# An antibody Fv against a Methylophaga peptidase

The starting design is an antibody Fv that sits across the acidic strands of a peptidase from Methylophaga, with CDR-H3 at the centre of the interface. All structures and binding outcomes here are computed, not measured.

Target: MLFILPCHNLQADEDADRARMLKQRGDILPLEQVIQSAMAVKSGQILETELDEEDGRYIYELEILDDRGQVWELELDASTAELIELESED

Starting design: VH: EVQLVQSGAEVKKPGSSVKVSCKASGYDFNKKAISWVRQAPGQGLEWMGVIRISKGKTNYAQKFQGRVTITADESTSTAYMELSSLRSEDTAVYYCARSLRDSVRKIAYWGQGTLVTVSS VL: NFMLTQPHSVSESPGKTVTISCTRSSGSIGSSYVQWYQQRPGSAPTTVIYENKYRPSGVPDRFSGSIDSSSNSASLTISGLKTEDEADYYCQSYDSSRKVIVFGGGTKLTVL

This is the structural model for those sequences.
Amino acid sequence: MLFILPCHNLQADEDADRARMLKQRGDILPLEQVIQSAMAVKSGQILETELDEEDGRYIYELEILDDRGQVWELELDASTAELIELESED
Amino acid sequence: EVQLVQSGAEVKKPGSSVKVSCKASGYDFNKKAISWVRQAPGQGLEWMGVIRISKGKTNYAQKFQGRVTITADESTSTAYMELSSLRSEDTAVYYCARSLRDSVRKIAYWGQGTLVTVSS
Amino acid sequence: NFMLTQPHSVSESPGKTVTISCTRSSGSIGSSYVQWYQQRPGSAPTTVIYENKYRPSGVPDRFSGSIDSSSNSASLTISGLKTEDEADYYCQSYDSSRKVIVFGGGTKLTVL
Repeated sequence: MLFILPCHNLQADEDADRARMLKQRGDILPLEQVIQSAMAVKSGQILETELDEEDGRYIYELEILDDRGQVWELELDASTAELIELESED
Repeated sequence: EVQLVQSGAEVKKPGSSVKVSCKASGYDFNKKAISWVRQAPGQGLEWMGVIRISKGKTNYAQKFQGRVTITADESTSTAYMELSSLRSEDTAVYYCARSLRDSVRKIAYWGQGTLVTVSS
Repeated sequence: NFMLTQPHSVSESPGKTVTISCTRSSGSIGSSYVQWYQQRPGSAPTTVIYENKYRPSGVPDRFSGSIDSSSNSASLTISGLKTEDEADYYCQSYDSSRKVIVFGGGTKLTVL
């Protein structure tokens, strides 16, 4: 199941434009594939996504609201879709 | 380029308060956390607390609970740490430090430090 | 509640290799990422390793980090030691149950 990123997040708009360029260059996977990997770890409603770069690595940070109302923060490597970190916000 | 520029050194009397500022640049200020870490002369690093700026949420080390207040002003991209009821053992260099990413767990960038001297 | 224990000091000759340990007192070292900081005298700390093993841009590849689950420790290894590596080194992890950052006690590296 694929979720659409909310338009109200100004950082998400910049991230989406940058992500499209990086995907076209082959530096990262399509966002929908990264979301599928994140959903396999924690299913729910995506509240927020953010693309970050550190030392030539691209990291997707996601917030997912599970069906119990718990918010989870996930970090995934944008080039491999591997989970880097999972944290509950409470 | 990420930069954290702190306010200048201060000399304080016991029982007073100090407020150190930390001006951030080179990134989206509200997307990272700011921790405060101190170092007494000849001693190691001691974490004091953190603020997640977009959420306004703070968390303090138990040792400083009730004496430390960490705040941020998004309009000026500046974080603050205020320590009250100062004692001579509070003499230290105080650092602000930015998280690697949004999470508070991993310190990545450090300010230059602010010497606070508490003397009678 | 856990502590990170580092040796107080280590020394080694230029060109040699040194390893600085960071041992976690309770719970698994692998349950949270470890960072390493270098602090030269009179200066602020700078990151040399993050997330156990990654180097920030500009940090020489002679710096490496690793995790050993059997000794419940992280290690910073510096090969090809140079006199400029003489500094204090701190490990850092996170206690997710208490939501606090934990620093090791620091290690003074002398290059002689």

Numbering is sequential along each chain. Antibody residues are marked VH or VL, and unmarked residues are the target's.

VH Arg101, Arg105 and Lys106 form salt bridges with the target's glutamates, flanked by basic residues of CDR-H1 and CDR-H2. VL tyrosines meet the target's Asp55, Arg57 and Ile84. Each design is made from the best one so far, called the parent.

## VH R101L with VL Y33M, Y50N and R55N

VH Arg101 pairs with Glu54 and Glu75 and lies against Ile59 and Glu61. VL Tyr33 hydrogen-bonds to the Ile84 backbone and VL Tyr50 to Asp55, which VL Arg55 grazes. Predicted binding is far looser than the parent's. No reliable pose emerges, so lost polar contacts are only a plausible cause.

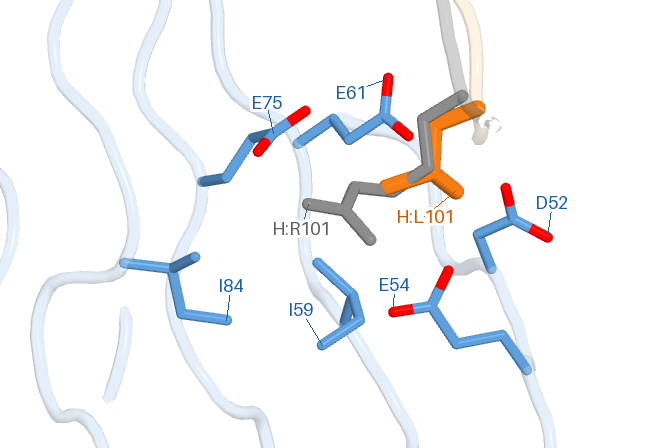
VH R101L laid onto the parent's pose, with the old side chain gray, the new one orange, and target residues including Glu54, Ile59 and Glu75 blue. Dashes in these pictures mark polar contacts in a single prediction; the text goes by what most predictions agree on, which may be fewer bonds.

## VH R101G and V104S with VL Y33L and K99R

This design also replaces the salt-bridging VH Arg101 and the Ile84 partner VL Tyr33. VH Val104 has no lasting contact, and VL Lys99 brushes Asp90. We would expect weaker binding than the parent's. The pose is uncertain, and no single change can be blamed.

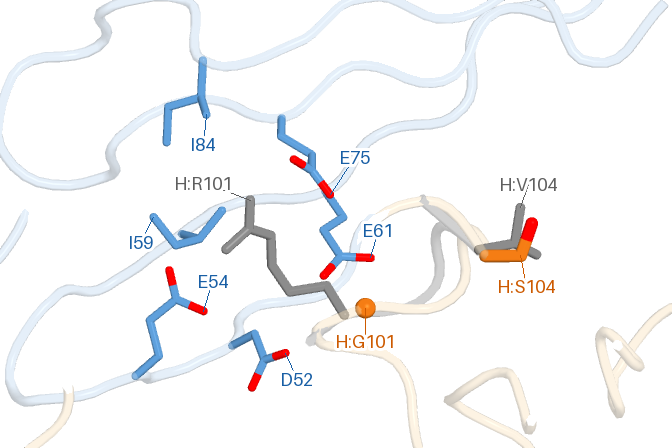
VH R101G and V104S laid onto the parent's pose near Glu54, Ile59 and Glu75.

## VH R105H

VH Arg105 lies against Glu85 and Glu87 and pairs with both. With histidine here, predicted affinity holds about steady. The ring keeps the packing and hydrogen-bonds to Glu85, which may make up for the salt bridges.

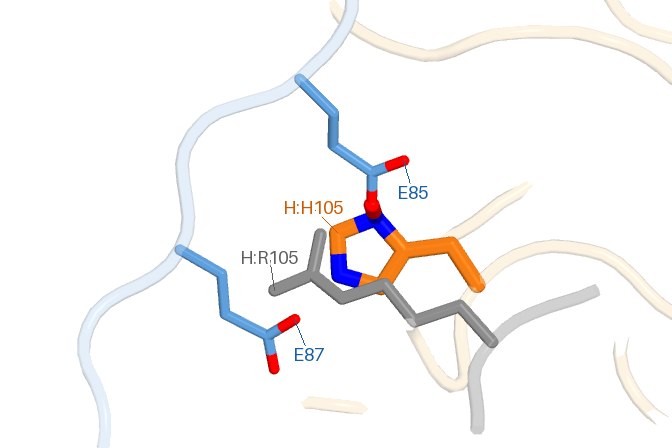
VH R105H beside Glu85 and Glu87.

## VH R105E

Glutamate reverses the charge that pairs with Glu85 and Glu87. This design probably binds worse, according to the model. The new carboxylate sits close to both acids, suggesting that attraction has become repulsion.

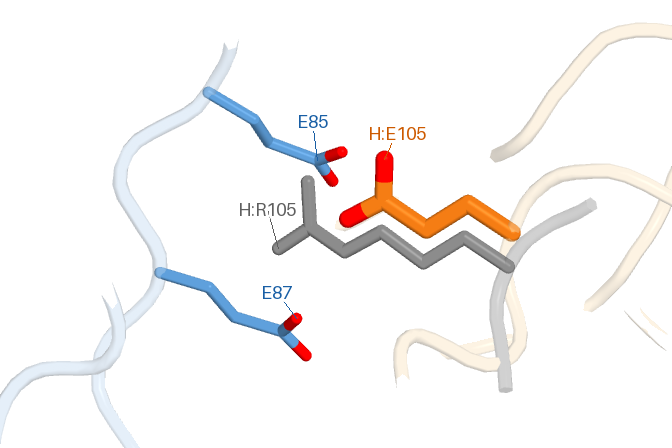
VH R105E beside Glu85 and Glu87.

## VH K57R

VH Lys57, in CDR-H2, only just reaches Glu89. Predicted binding is on par with the parent's. Arginine hydrogen-bonds to the Glu89 backbone, but this contact with the target's terminal loop seems to add little.

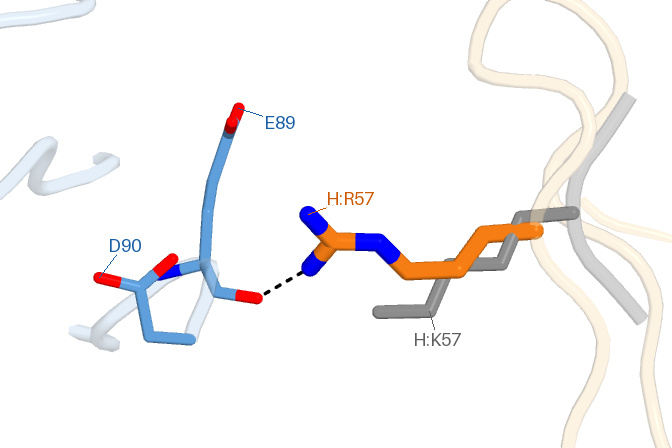
VH K57R near Glu89 and Asp90.

## VH R105W

Tryptophan replaces the arginine that bridges Glu85 and Glu87. We would expect binding much like the parent's. The indole merely grazes Glu87. Elsewhere, VL Tyr94 gains a hydrogen bond to Glu85, VH Asp102 settles against Glu61 and nears Glu50, and VH Arg101 loses packing with Glu75. The VH Arg105 salt bridges appear dispensable here.

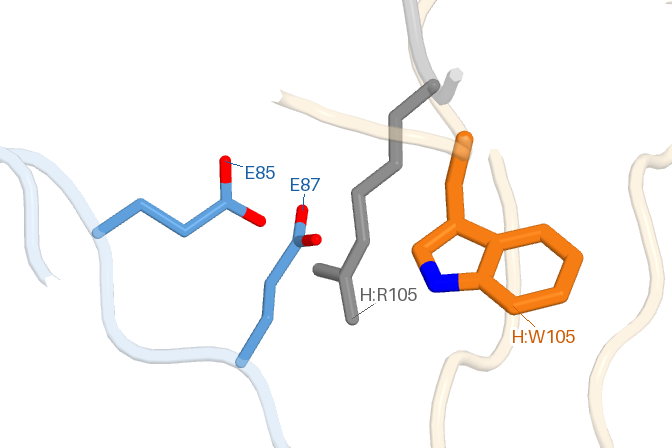
VH R105W beside Glu85 and Glu87.

## VH R101Y

A neutral ring replaces VH Arg101, which pairs with Glu54 and Glu75 and rests on Ile59 and Glu61. Should the binder carry this change, its predicted affinity falls sharply. No dependable pose results, suggesting that this parent relies on the arginine as an anchor.

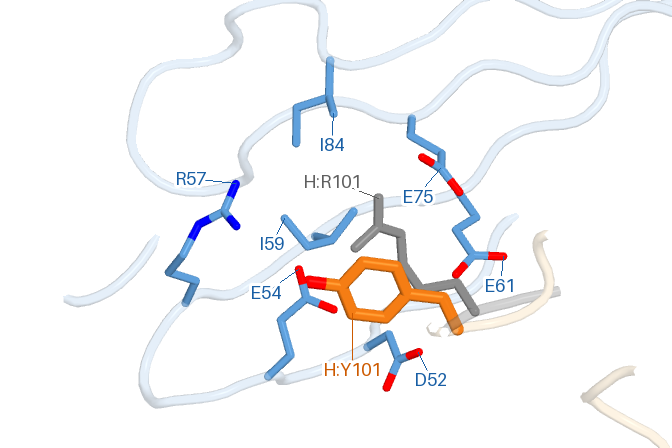
VH R101Y laid onto the parent's pose near Glu54, Arg57, Ile59 and Glu75.

## VH K31V and R105Y with VL Y54K and K99R

VH Lys31 touches Gln11 and pairs with Glu48, while VH Arg105 bridges Glu85 and Glu87. VL Tyr54 leans on Arg57, and VL Lys99 skims Asp90. The design is predicted to bind far worse. Its placement is unresolved, but removing positive charge from VH may contribute.

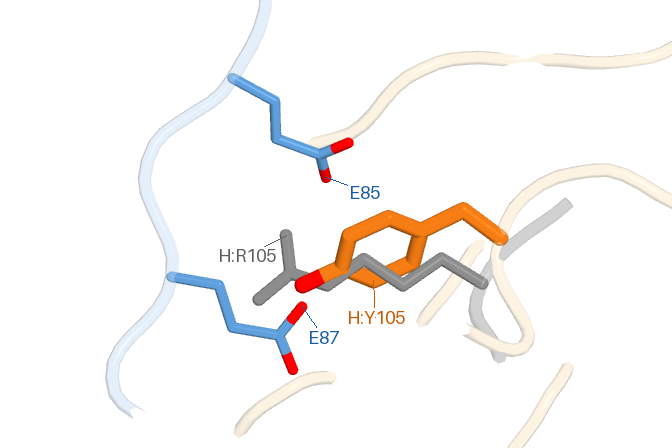
VH R105Y laid onto the parent's pose beside Glu85 and Glu87.

## VH L100K, R105W and K106Y with VL G30I

VH Leu100 rests on Glu54, VH Arg105 pairs with Glu85 and Glu87, and VH Lys106 with Glu75 and Glu85. VL Gly30 makes no regular contact. Computed binding is far looser, with no trustworthy pose. Since VH R105W alone is tolerated, the other changes or their combination probably account for the loss.

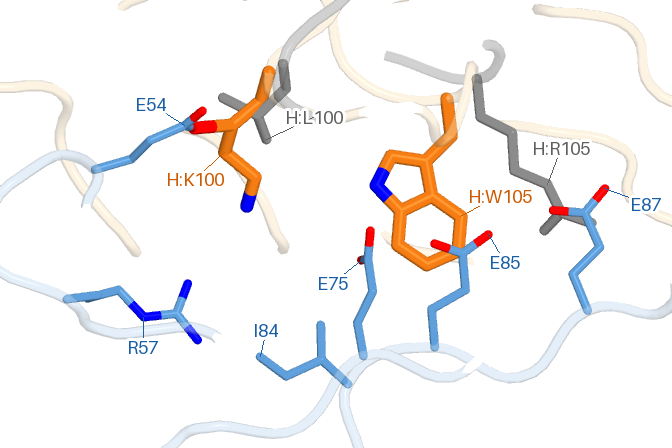
VH R105W and L100K with Glu54, Arg57, Glu85 and Glu87.

## VH K32H, R52Y and D102H with VL P56H

VH Lys32 pairs with Asp52 and VH Arg52 with Glu73. VH Asp102 faces the like charges of Glu61, Glu63 and Glu73, and VL Pro56 brushes Asp55. We would expect about the parent's affinity. Both salt bridges disappear, while VH His102 rests on and hydrogen-bonds to Glu73. Relief of repulsion may offset the losses.

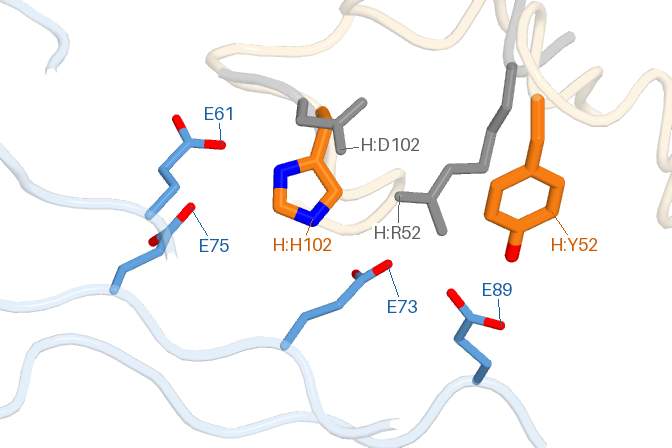
VH D102H and R52Y with Glu61, Glu73, Glu75 and Glu89.

## VH D102N with VL E51K, P56N and K99R

VH Asp102 sits among glutamates, and VL Glu51 pairs with Arg57 while lying near Glu54 and Glu75. VL Pro56 and VL Lys99 lightly touch Asp55 and Asp90, respectively. With these changes, predicted affinity falls. No settled pose explains why, though losing the Arg57 salt bridge could matter.

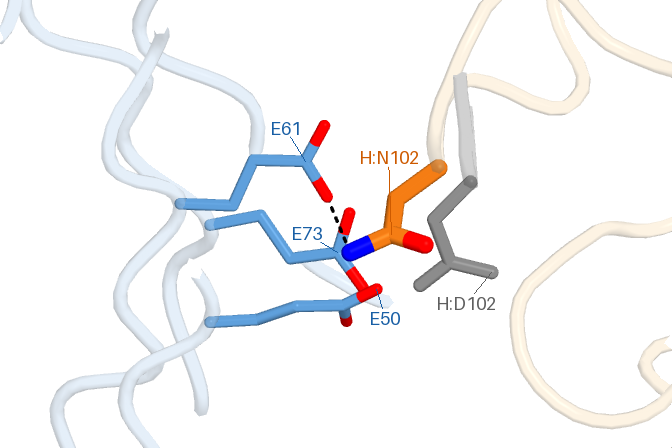
VH D102N near Glu50, Glu61 and Glu73.

## VH K32H

Here only VH Lys32, the partner of Asp52, is replaced. The design probably binds about equally, by the model's estimate. Histidine finds no stable contact, while VH Asp102 nears Glu75 and VL Glu51 nears Glu85. The lost salt bridge seems to contribute little in this parent.

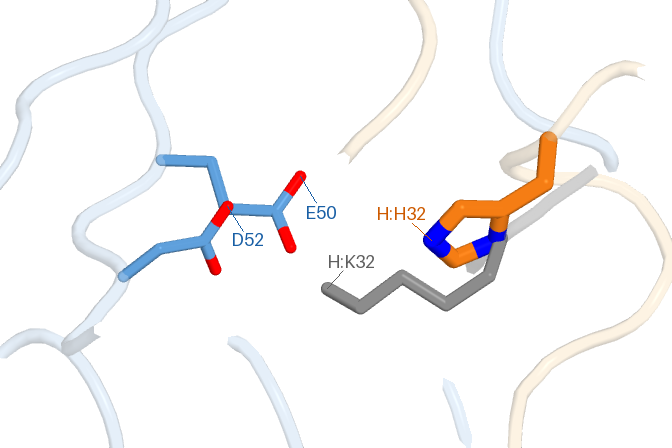
VH K32H near Glu50 and Asp52.

## VH D102V and K106D with VL Y50H and R55K

VH Asp102 faces acids, VH Lys106 bridges Glu75 and Glu85, and VL Tyr50 hydrogen-bonds to Asp55, which VL Arg55 grazes. Predicted binding is far looser. The pose is unreliable, but an aspartate at VH 106 would plausibly repel the lysine's former partners.

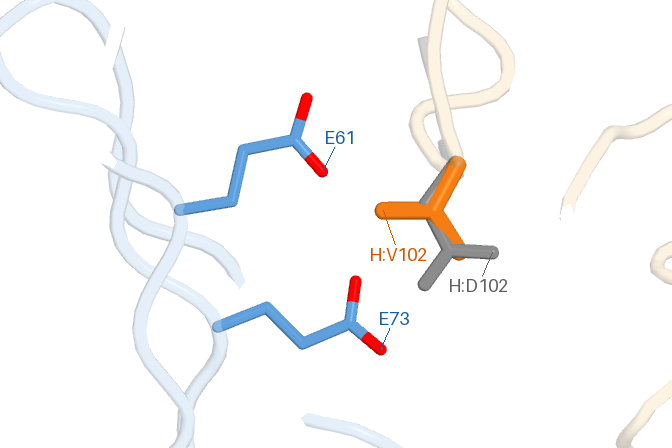
VH D102V near Glu61 and Glu73.

## VH R52K and D102R with VL Y33F and Y54K

VH Arg52 pairs with Glu73, and VH Asp102 lies near Glu61, Glu63 and Glu73. VL Tyr33 hydrogen-bonds to the Ile84 backbone, and VL Tyr54 rests on Arg57. We would expect stronger binding, and this design becomes the parent.

VH Arg102 forms salt bridges with Glu48, Glu50, Glu63 and Glu73, and its backbone hydrogen-bonds to Glu61. VH Lys52 pairs with Glu73 and Glu89. VL Phe33 loses the hydrogen bond but covers Ile84 and Glu85, while VL Lys54 brings a like charge beside Arg57. Turning repulsion into attraction at VH 102 is a plausible benefit, though no design isolates it.

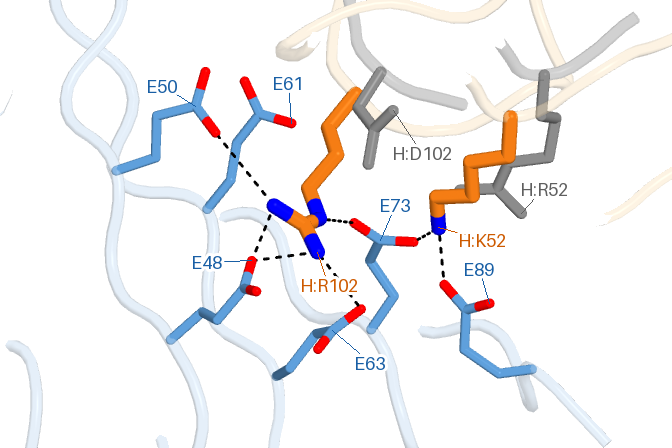
VH D102R and R52K with Glu48, Glu50, Glu63, Glu73 and Glu89.

## VH R101Y alongside VH Arg102

In the new parent, VH Arg101 still pairs with Glu54 and Glu75 and lies on Ile59 and Glu61. With tyrosine here, predicted affinity rises, and the change is carried forward.

The ring lies against Glu54, Ile59 and Glu75, and the tyrosine hydrogen-bonds to Arg57. VH Lys32 and VH Arg98 take over the pairing with Glu54, although VH Lys52 lets go of Glu89. The same change is strongly unfavorable in the starting design. Perhaps VH Arg102 now anchors the loop, freeing its neighbor for packing.

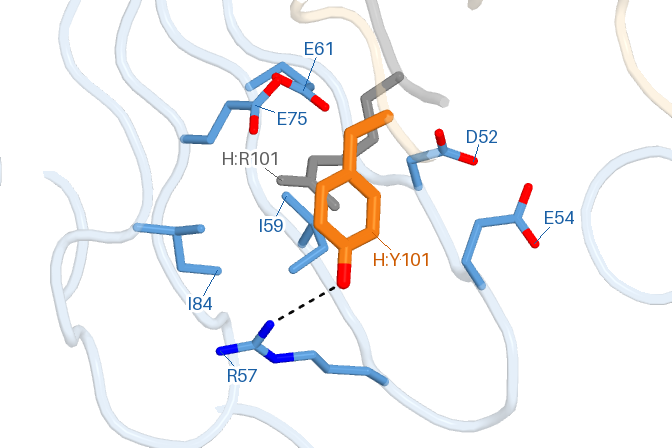
VH R101Y among Glu54, Arg57, Ile59 and Glu75.

## VH Y27E

VH Tyr27, in CDR-H1, has no persistent target contact. The design is predicted to bind far worse. Glutamate makes no steady contact either, but VH Asp28 approaches Asp52, VH Tyr101 loses its bond to Arg57, and the CDR-H3 backbone loses its bonds to Glu75. The tyrosine may support the shape of the loops, and added negative charge may compound its loss.

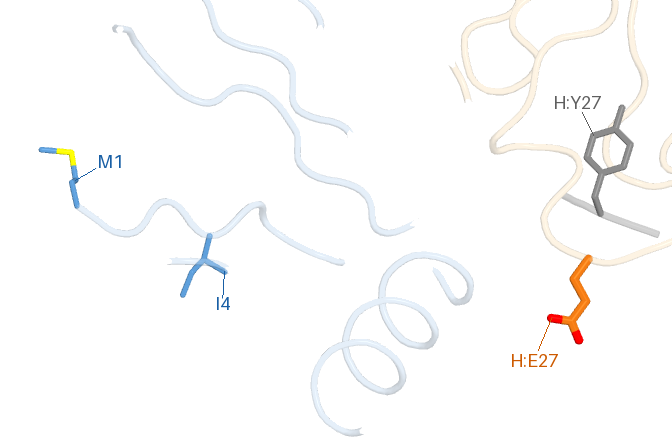
VH Y27E with the target's Met1 and Ile4.

## VH Y101D, S103P and Y109R with VL F33L

VH Tyr101 contacts Glu54, Arg57, Ile59 and Glu75, and VH Ser103 hydrogen-bonds to Glu75 and Glu87. VH Tyr109 grazes Glu54, and VL Phe33 covers Ile84 and Glu85. Modelled binding is far looser than the parent's.

VH Asp101 pairs with Arg57 but crowds Asp52, Glu61 and Glu75. VH Pro103, lacking an amide hydrogen and a hydroxyl, loses the serine's bonds, and VL Leu33 loses Ile84. Together these costs probably outweigh the new salt bridges from VH Arg109 to Glu54 and Asp55.

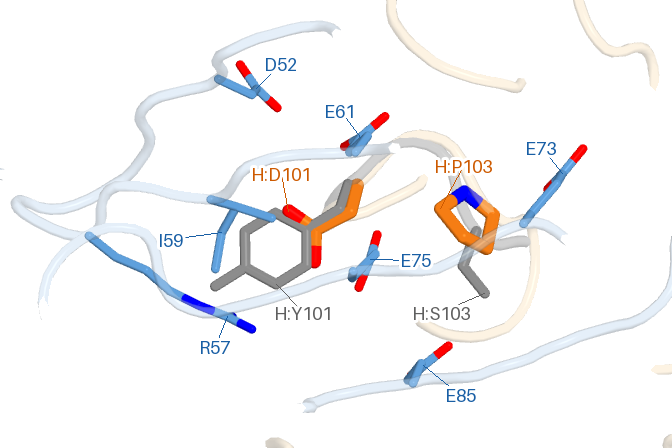
VH Y101D and S103P with Asp52, Arg57, Glu61 and Glu75.

## The final design and what the target wants

The best design carries VH R52K, R101Y and D102R with VL Y33F and Y54K. It is predicted to bind far better than the start, and its interface is modelled with moderate confidence.

Final design: VH: EVQLVQSGAEVKKPGSSVKVSCKASGYDFNKKAISWVRQAPGQGLEWMGVIKISKGKTNYAQKFQGRVTITADESTSTAYMELSSLRSEDTAVYYCARSLYRSVRKIAYWGQGTLVTVSS VL: NFMLTQPHSVSESPGKTVTISCTRSSGSIGSSFVQWYQQRPGSAPTTVIYENKKRPSGVPDRFSGSIDSSSNSASLTISGLKTEDEADYYCQSYDSSRKVIVFGGGTKLTVL

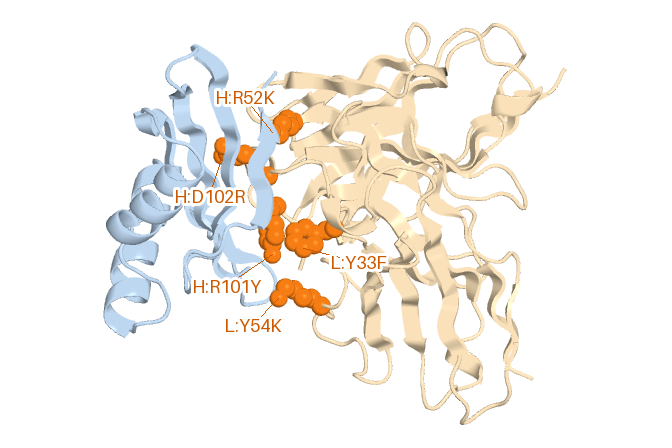
The final complex, with the target pale blue, the binder pale orange, and side chains that differ from the start as orange spheres.

The predictions favor positive charge placed directly against the target's acidic strands. In the final model, VH Arg102 pairs with Glu48 and Glu50 and VH Lys106 with Glu85, supported by lysines at VH 31, 32, 52 and 55. VH 101 favors arginine in the starting background, but tyrosine once VH Arg102 and its accompanying changes are present. VH Ser103 supplies hydrogen bonds, and an aromatic ring at VL 33 covers Ile84, though neither is tested alone. VH 105 accepts arginine, histidine or tryptophan in the starting design.

The predictions disfavor glutamate at VH 105 and at VH 27, even though the latter lies outside the interface. Acids at VH 101, 102 and 106 and proline at VH 103 also look unfavorable, on the evidence of combined changes. Extra positive charge is not sufficient by itself: the target's Arg57 accepts an acidic or hydrogen-bonding partner, and the value of a side chain depends on its neighbors.